Client: A lone tryptophan lies on a strand beside the helices of this site, on a DUF4440 domain-containing protein from Actinomycetes.

The target is: MRENDEVGQVLELERQLQRAETRRDRSRLVALLADDFVEIGASGVVWTKQSILELLGGESTADGIIEVHDLSGRILDVGVVLVQWTSRRSGRRARRSSIWRRTSDGWELVHHQGTPVVDGPPDRTG

My starting antibody Fv is: VH: EVQLVESGGGLVQPGGSLRLSCAASGFTFSNYFIHWVRQAPGKGLEWVASIFAAAGATSYADSVKGRFTISADTSKNTAYLQMNSLRAEDTAVYYCARFKNLTFAYWGQGTLVTVSS VL: DIQMTQSPSSLSASVGDRVTITCRASQSILKLLAWYQQKPGKAPKLLIYSASKLQSGVPSRFSGSRSGTDFTLTISSLQPEDFATYYCQQGLDYPYTFGQGTKVEIK

The predicted pose of the binder on its target:
């Protein structure tokens, strides 16, 4: 399998995972998340596949339009892709990293971490 | 060993209030959803509410929404179910439970709530 | 809400019998189906998770299977301690819902 094809596939999956319709699709979420999935949120809260599925199915309204900026990926090993991007929601930014692992049926998300970006100067002179 | 111990059940009149407690041990309390599941006498099981203490995320069954409030005190590893405006149909054994593999793998012993005149 | 229809509501059986209980989901729940055993005055006990996986400490005479949205709990040779009420439960989405139960009684 071509490595560029794999990175492209994974980047598309990362984008899909940010869409509201995917996040409401229980079957799709179960397929995309590894059983050993862990997410470390901006506050330091640790989420598992089970707790993230329970969160997204509940009363939480953490959904919103998540803009995906500077999305890139690179292969760490055979069947392992690191994805990095910057999210923007309601003016707040976070740097994101994800690790995807190949399966027999496609790819699964193993790890996600968001780190909040502290607001910088409003203008850039460079 | 995972343990869940409910308390606070009792007899209450319709329209009254009662607060249940679920004391948890044997796991990192704030990292898991804690659920309440109830069973009316001679009837089946009904999921009631859940909370994830670390994020304050809650969910409720439609049958209790607006009347019941789930909360948690992580310093005490305890979840609470505040039940207001109680009705006869709320009479049940109330279980505290925790998920594993998207199933209720761990249950407490239950506490009986009787709503009767 | 995802409805879980369990059948039969009760059955009578003898020790040594093969017992089959079915549960149908109103929509796809993938394999996210659990089976519980409950004895009077006790909390439910998990037997089967993920439709067919046996919970630790549960005897191998219990098994689960899936065909689409139809799920089956089988007890291959009923023992005296197996007389109880059995419930299925879907774990896909809120509200988590249970079947109405199947009471297995001594014949």
């Amino acid at each position: 399998m071509r490595e560029n094809d794999e990175v492209g596939q994974v980047l598309e999956l990362e984008r899909q995972l940010q869409r509201a319709e995917t996040r409401r699709d229980r079957s799709r979420l179960v397929a995309l998340l590894a059983d050993d999935f862990v997410e470390i949120g901006a506050s330091g809260v640790v989420w598992t596949k089970q707790s993230i599925l329970e969160l997204l199915g509940g009363e939480s309204t953490a959904d919103g339009i998540i803009e995906v900026h500077d999305l890139s990926g690179r292969i760490l090993d055979v069947g392992v892709v690191l994805v990095q991007w910057t999210s923007r929601r309601s003016g707040r930014r976070a740097r994101r990293s994800s690790i995807w692992r190949r399966t027999s049926d496609g790819w699964e998300l193993v790890h996600h971490q968001g780190t909040p970006v502290v607001d910088g100067p409003p203008d850039r002179t460079g | 060993e995972v343990q869940l111990v409910e308390s606070g059940g009792g007899l209450v009149q319709p329209g009254g209030s009662l607060r249940l407690s679920c004391a948890a041990s044997g796991f990192t309390f704030s990292n898991y959803f804690i659920h309440w599941v109830r069973q009316a006498p001679g009837k089946g099981l009904e999921w009631v509410a859940s909370i994830f203490a670390a994020a304050g995320a809650t969910s409720y069954a439609d049958s209790v929404k607006g009347r019941f409030t789930i909360s948690a005190d992580t310093s005490k590893n305890t979840a609470y179910l505040q039940m207001n405006s109680l009705r006869a149909e709320d009479t049940a054994v109330y279980y505290c439970a925790r998920f594993k593999n998207l199933t209720f793998a761990y249950w407490g012993q239950g506490t009986l709530v009787t709503v009767s005149s | 809400d995802i409805q879980m229809t369990q059948s039969p509501s009760s059955l009578s059986a003898s020790v040594g019998d093969r017992v089959t209980i079915t549960c149908r989901a109103s929509q796809s729940i993938l394999k996210l189906l659990a089976w519980y055993q409950q004895k009077p005055g006790k909390a439910p006990k998990l037997l089967i998770y993920s439709a067919s996986k046996l919970q630790s400490g549960v005897p191998s005479r219990f098994s689960g299977s899936r065909s689409g949205t139809d799920f089956t709990l089988t007890i291959s040779s009923l023992q005296p301690e197996d007389f109880a009420t059995y419930y299925c439960q879907q774990g896909l989405d809120y509200p988590y819902t249970f079947g109405q139960g199947t009471k297995v009684e001594i014949k």

Consultant: That is Trp47. Numbering runs sequentially along each chain; antibody residues are marked heavy or light, and the rest are the target's. All structures and binding effects here are computed, not measured.

Client: What about tyrosine in place of both heavy Phe99 and Asn101, glycine in place of light Leu30, and valine in place of light Asp93?

Consultant: This candidate is predicted to weaken binding greatly. The original residues touch Gln50, Glu54, Ser27, Val30 and Arg26. Afterwards the antibody has no reliable placement, and no single change can be blamed.

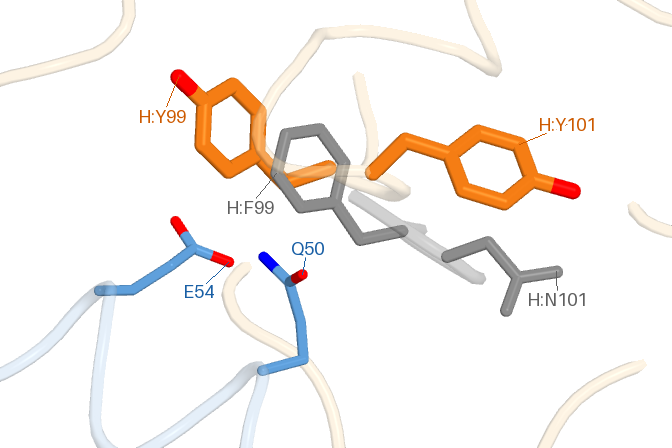
Tyrosines in place of heavy Phe99 and Asn101 near Gln50 and Glu54, with old side chains gray, new ones orange and target residues blue. These views use one predicted model apiece and draw its polar contacts as dashes; the discussion ignores those that don't recur across predictions.

Client: Methionine in place of light Leu92?

Consultant: Predicted binding weakens sharply. This CDR-L3 leucine rests against Arg26 and hydrogen-bonds to it through the backbone. Methionine leaves the docking uncertain, for reasons the contacts don't reveal.

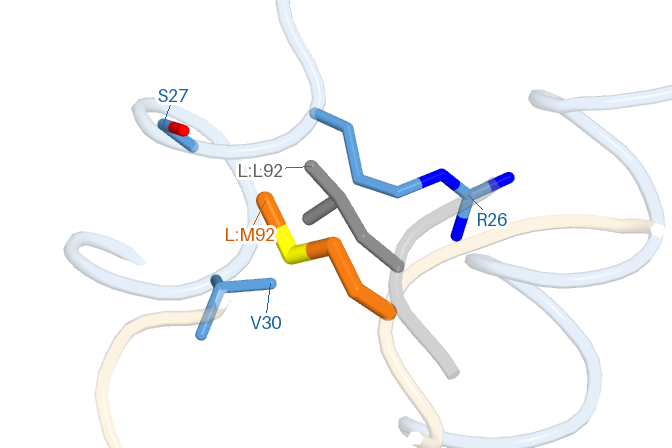
Methionine in place of light Leu92, near Arg26, Ser27 and Val30.

Client: Phenylalanine in place of heavy Leu102?

Consultant: That is predicted to strengthen binding, and becomes the baseline. This CDR-H3 position loses a backbone hydrogen bond to Gln50 but still touches Gln50 and Leu53, and now reaches Lys49. Light Tyr94 also gains a hydrogen bond to Glu54. The broader ring probably covers more of the helix.

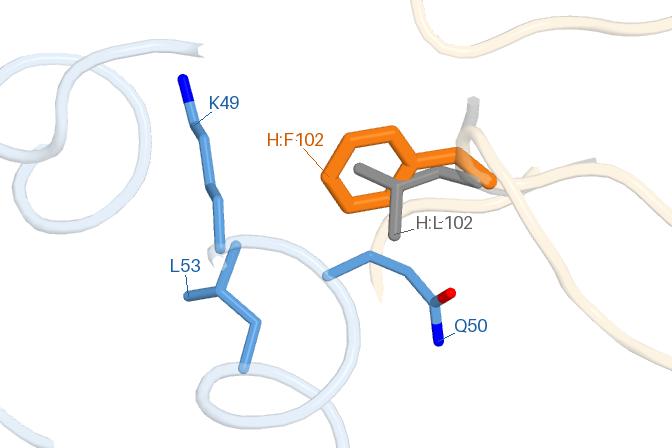
Phenylalanine in place of heavy Leu102, near Lys49, Gln50 and Leu53.

Client: Lysine in place of heavy Asn101?

Consultant: Predicted binding is about the same, so the baseline stays. Either residue only grazes Gln50, which suggests this side chain contributes little.

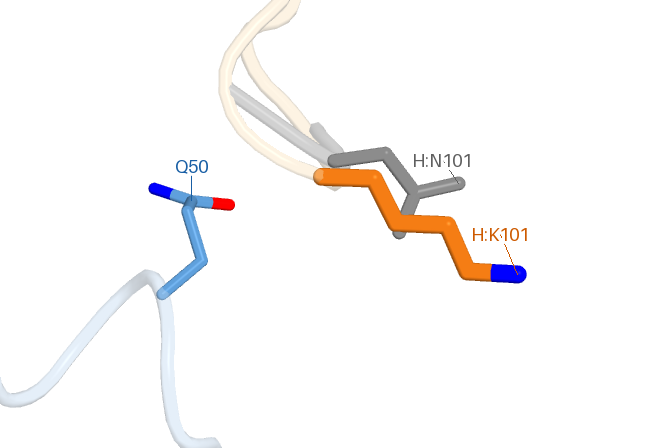
Lysine in place of heavy Asn101, near Gln50.

Client: Phenylalanine in place of light Leu92?

Consultant: Modelled binding hardly moves, and leucine stays. The ring keeps both interactions with Arg26 and adds contact with Ser27, without evident benefit.

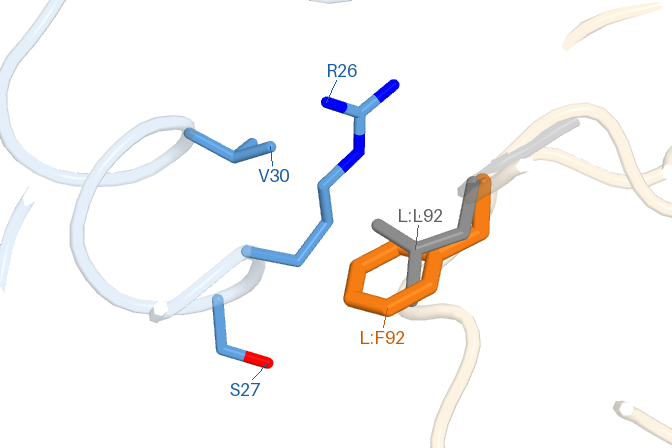
Phenylalanine in place of light Leu92, near Arg26, Ser27 and Val30.

Client: On the heavy chain, glutamate in place of Ala55, valine in place of Phe99, glycine in place of Lys100 and leucine in place of Phe102?

Consultant: Together they are predicted to weaken binding severely. Heavy Ala55 lies against Trp47, and the two rings cover the helix from Lys49 to Glu54. No dependable arrangement emerges afterwards. Shrinking both rings or putting charge beside Trp47 could be responsible.

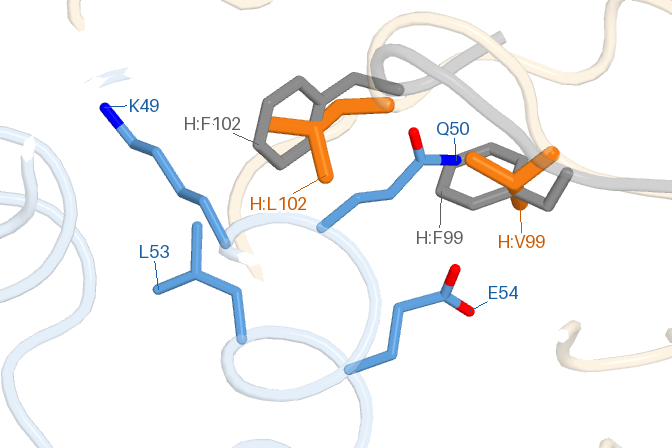
Leucine in place of heavy Phe102 and valine in place of heavy Phe99, near Lys49, Gln50, Leu53 and Glu54.

Client: Leucine in place of heavy Phe99?

Consultant: This change is predicted to strengthen binding and joins the baseline. Leucine keeps the packing against Gln50 and Glu54, and the position regains a backbone hydrogen bond to Gln50. A slimmer hydrophobic side chain may let CDR-H3 settle better.

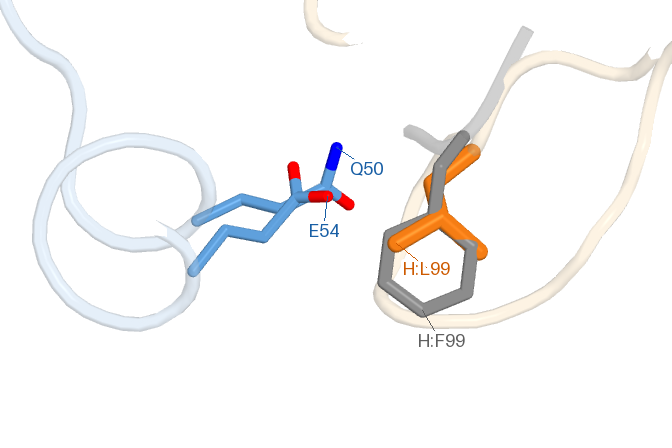
Leucine in place of heavy Phe99, near Gln50 and Glu54.

Client: Tyrosine in place of heavy Phe33, with lysine, arginine and valine in place of light Ser28, Leu30 and Leu92?

Consultant: Much weaker binding is predicted. The CDR-H1 tyrosine hydrogen-bonds to Leu55's backbone and the CDR-L1 arginine to Ser27, while the lysine finds no steady partner. But backbone bonds to Arg26 and Gln50 disappear, along with packing against Val45. The new polar contacts apparently don't compensate.

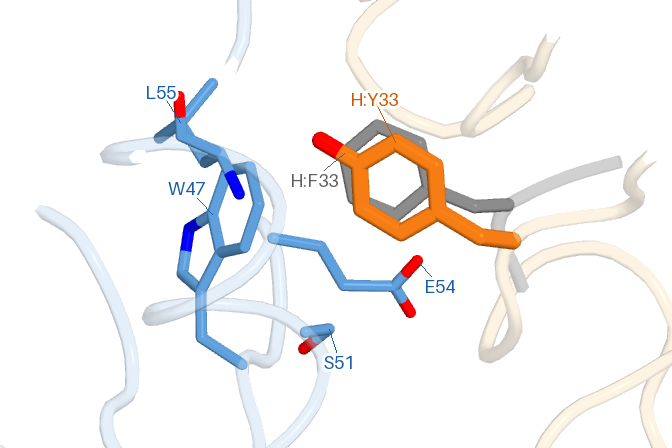
Tyrosine in place of heavy Phe33, near Ser51, Glu54 and Leu55.

Client: Threonine in place of light Asp93?

Consultant: That alone is predicted to weaken binding greatly. Aspartate forms a salt bridge with Arg26; with neutral threonine, the complex cannot be modelled confidently. The charge pair likely anchors CDR-L3.

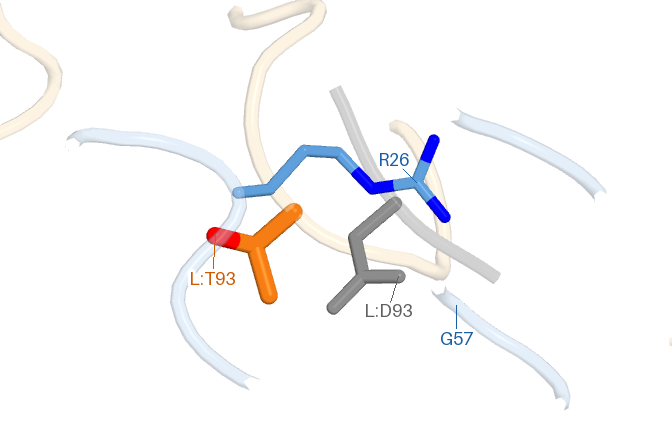
Threonine in place of light Asp93, near Arg26 and Gly57.

Client: Isoleucine, lysine and methionine in place of heavy Phe33, Leu99 and Phe102, plus phenylalanine in place of light Tyr94?

Consultant: Computed binding weakens steeply. The heavy positions lose packing against Leu55, Gln50 and Lys49, respectively. Lacking tyrosine's hydroxyl, light Phe94 has no hydrogen bond to Glu54 and merely brushes Gly57. Any of these losses could matter, despite new contacts nearby.

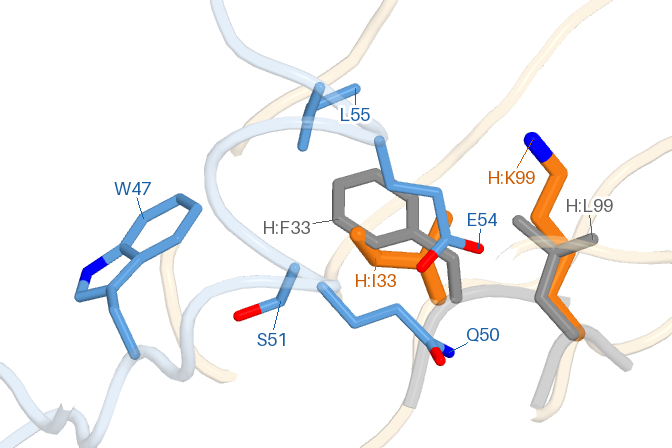
Isoleucine and lysine in place of heavy Phe33 and Leu99, near Gln50, Ser51, Glu54 and Leu55.

Client: Proline in place of heavy Phe52?

Consultant: It is predicted to weaken binding drastically. This CDR-H2 ring lies against Val45 and Trp47, and with proline the fit is unresolved. Proline may both uncover that hydrophobic patch and distort the loop.

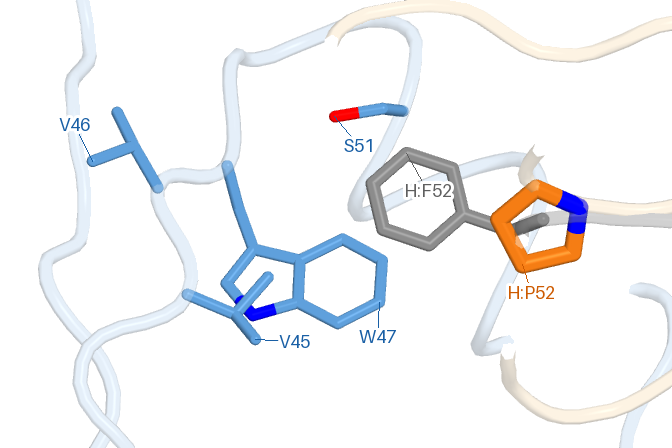
Proline in place of heavy Phe52, overlaid on the baseline pose near Val45 and Trp47.

Client: Threonine, methionine and arginine in place of heavy Ser59, Leu99 and Asn101, with threonine in place of light Tyr96?

Consultant: The prediction is far weaker binding. Heavy Leu99 and Asn101 make backbone hydrogen bonds to Gln50 in the baseline, while the other two skim the target. The candidate has no trustworthy orientation, so the cause stays open.

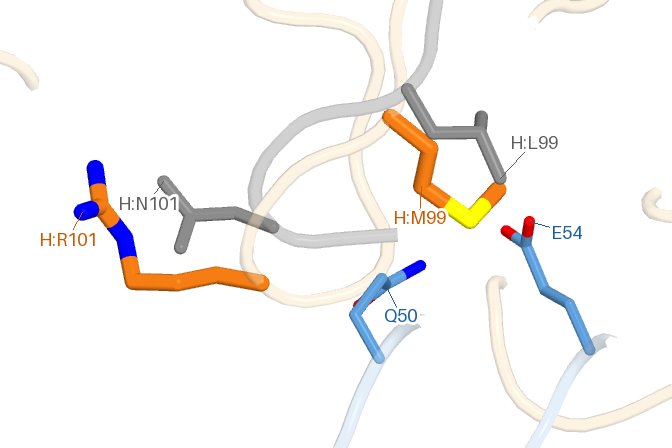
Methionine and arginine in place of heavy Leu99 and Asn101, near Gln50 and Glu54.

Client: Tryptophan and glycine in place of heavy Phe52 and Leu99, with glutamine and glycine in place of light Asp93 and Tyr94?

Consultant: These are predicted to weaken binding greatly. They remove the charge facing Arg26 and two side chains against Glu54, and add bulk beside Trp47. Each might hurt, but the new contacts are too uncertain to read.

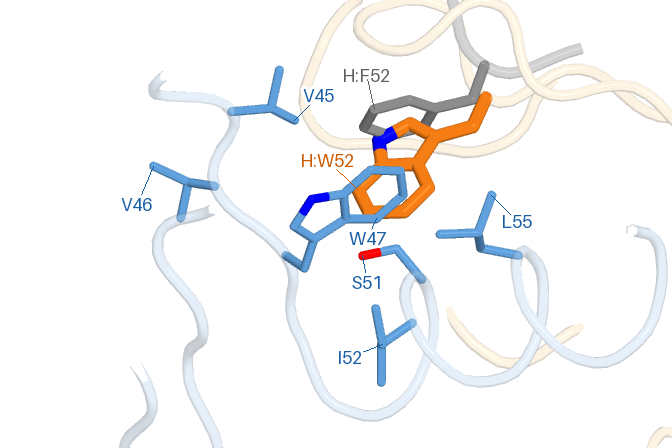
Tryptophan in place of heavy Phe52, overlaid on the baseline pose near Val45, Trp47 and Ser51.

Client: Glutamine, isoleucine and tyrosine in place of heavy Asn31, Ala55 and Phe102, plus phenylalanine in place of light Leu32?

Consultant: This set is predicted to strengthen binding, and all four enter the baseline. Light Phe32 presses against Val30, which leucine scarcely reaches. Heavy Ile55 keeps Trp47, heavy Tyr102 keeps Lys49 and Gln50 but loses Leu53, and heavy Gln31 has no steady contact. Fuller hydrophobic packing may outweigh the hydrogen bonds lost by heavy Leu99 and light Tyr94, though no one change can take credit.

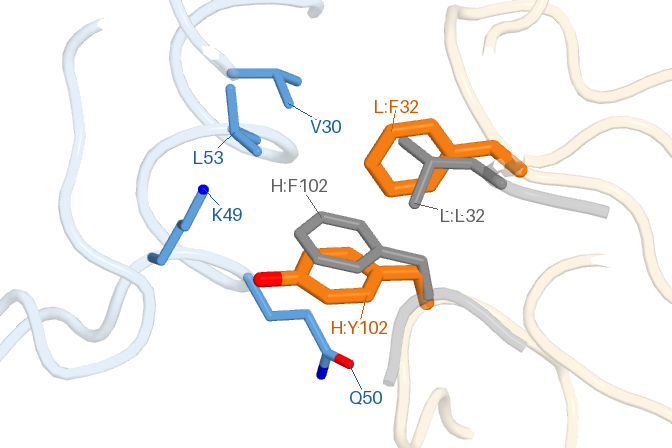
Tyrosine in place of heavy Phe102 and phenylalanine in place of light Leu32, near Val30, Lys49, Gln50 and Leu53.

Client: Tyrosine and methionine in place of heavy Phe52 and Leu99, with asparagine and tryptophan in place of light Phe32 and Leu92?

Consultant: Binding is expected to weaken sharply. The replaced residues cover Val45, Trp47, Gln50, Glu54, Val30 and Arg26. No convincing complex remains, and the four effects can't be separated.

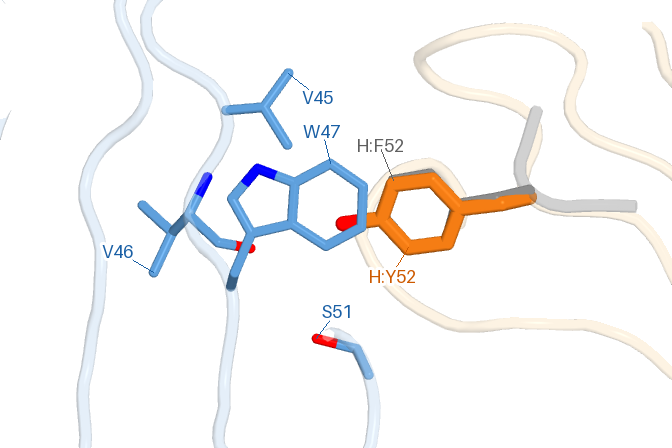
Tyrosine in place of heavy Phe52, near Val45 and Trp47.

Client: Valine in place of heavy Thr58?

Consultant: Predicted binding is essentially unchanged, so threonine stays. Both residues only skirt the loop around Glu59. Heavy Gln31 gains a hydrogen bond to Val46's backbone, to no apparent advantage.

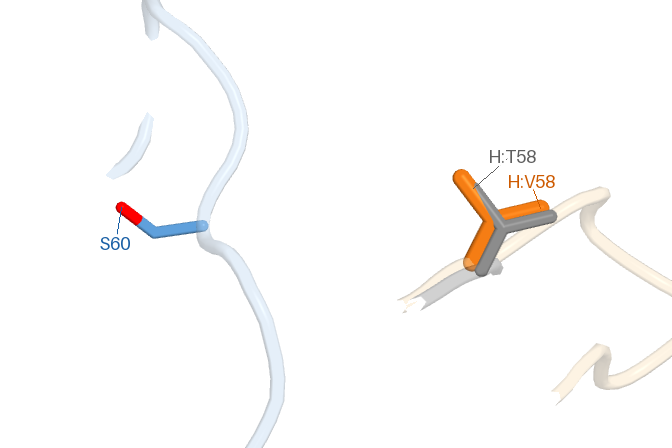
Valine in place of heavy Thr58, near Ser60.

Client: Which design comes out best?

Consultant: The one carrying heavy Gln31, Ile55, Leu99 and Tyr102 with light Phe32, which is predicted to bind far more strongly than the start.

Its sequence is: VH: EVQLVESGGGLVQPGGSLRLSCAASGFTFSQYFIHWVRQAPGKGLEWVASIFAAIGATSYADSVKGRFTISADTSKNTAYLQMNSLRAEDTAVYYCARLKNYTFAYWGQGTLVTVSS VL: DIQMTQSPSSLSASVGDRVTITCRASQSILKFLAWYQQKPGKAPKLLIYSASKLQSGVPSRFSGSRSGTDFTLTISSLQPEDFATYYCQQGLDYPYTFGQGTKVEIK

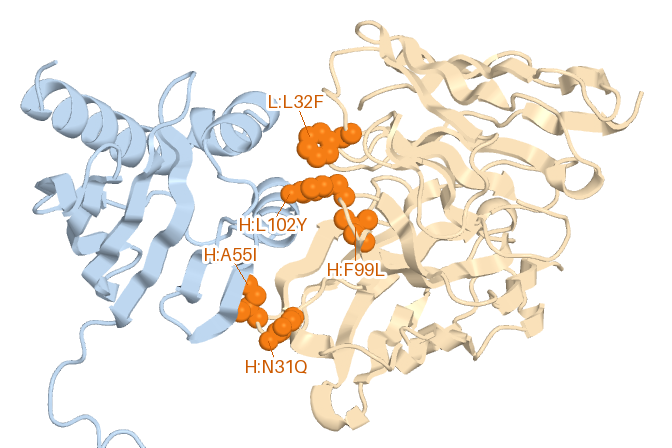
The final complex, with the target pale blue, the antibody pale orange and side chains differing from the start as orange spheres.

Client: So what does this target want from a binder?

Consultant: The predictions favor a negative charge at light 93 facing Arg26, and phenylalanine at heavy 52 over Val45 and Trp47. Along the helix bearing Gln50 and Glu54, they favor leucine at heavy 99 and an aromatic ring at heavy 102. Light 92 accepts leucine or phenylalanine. Rings at heavy 33 and light 94, and hydrophobic residues at heavy 55, light 30 and light 32, also look useful, though that evidence comes from grouped changes.

They disfavor threonine at light 93, proline at heavy 52 and methionine at light 92, and they caution against trading established packing for extra polar contacts.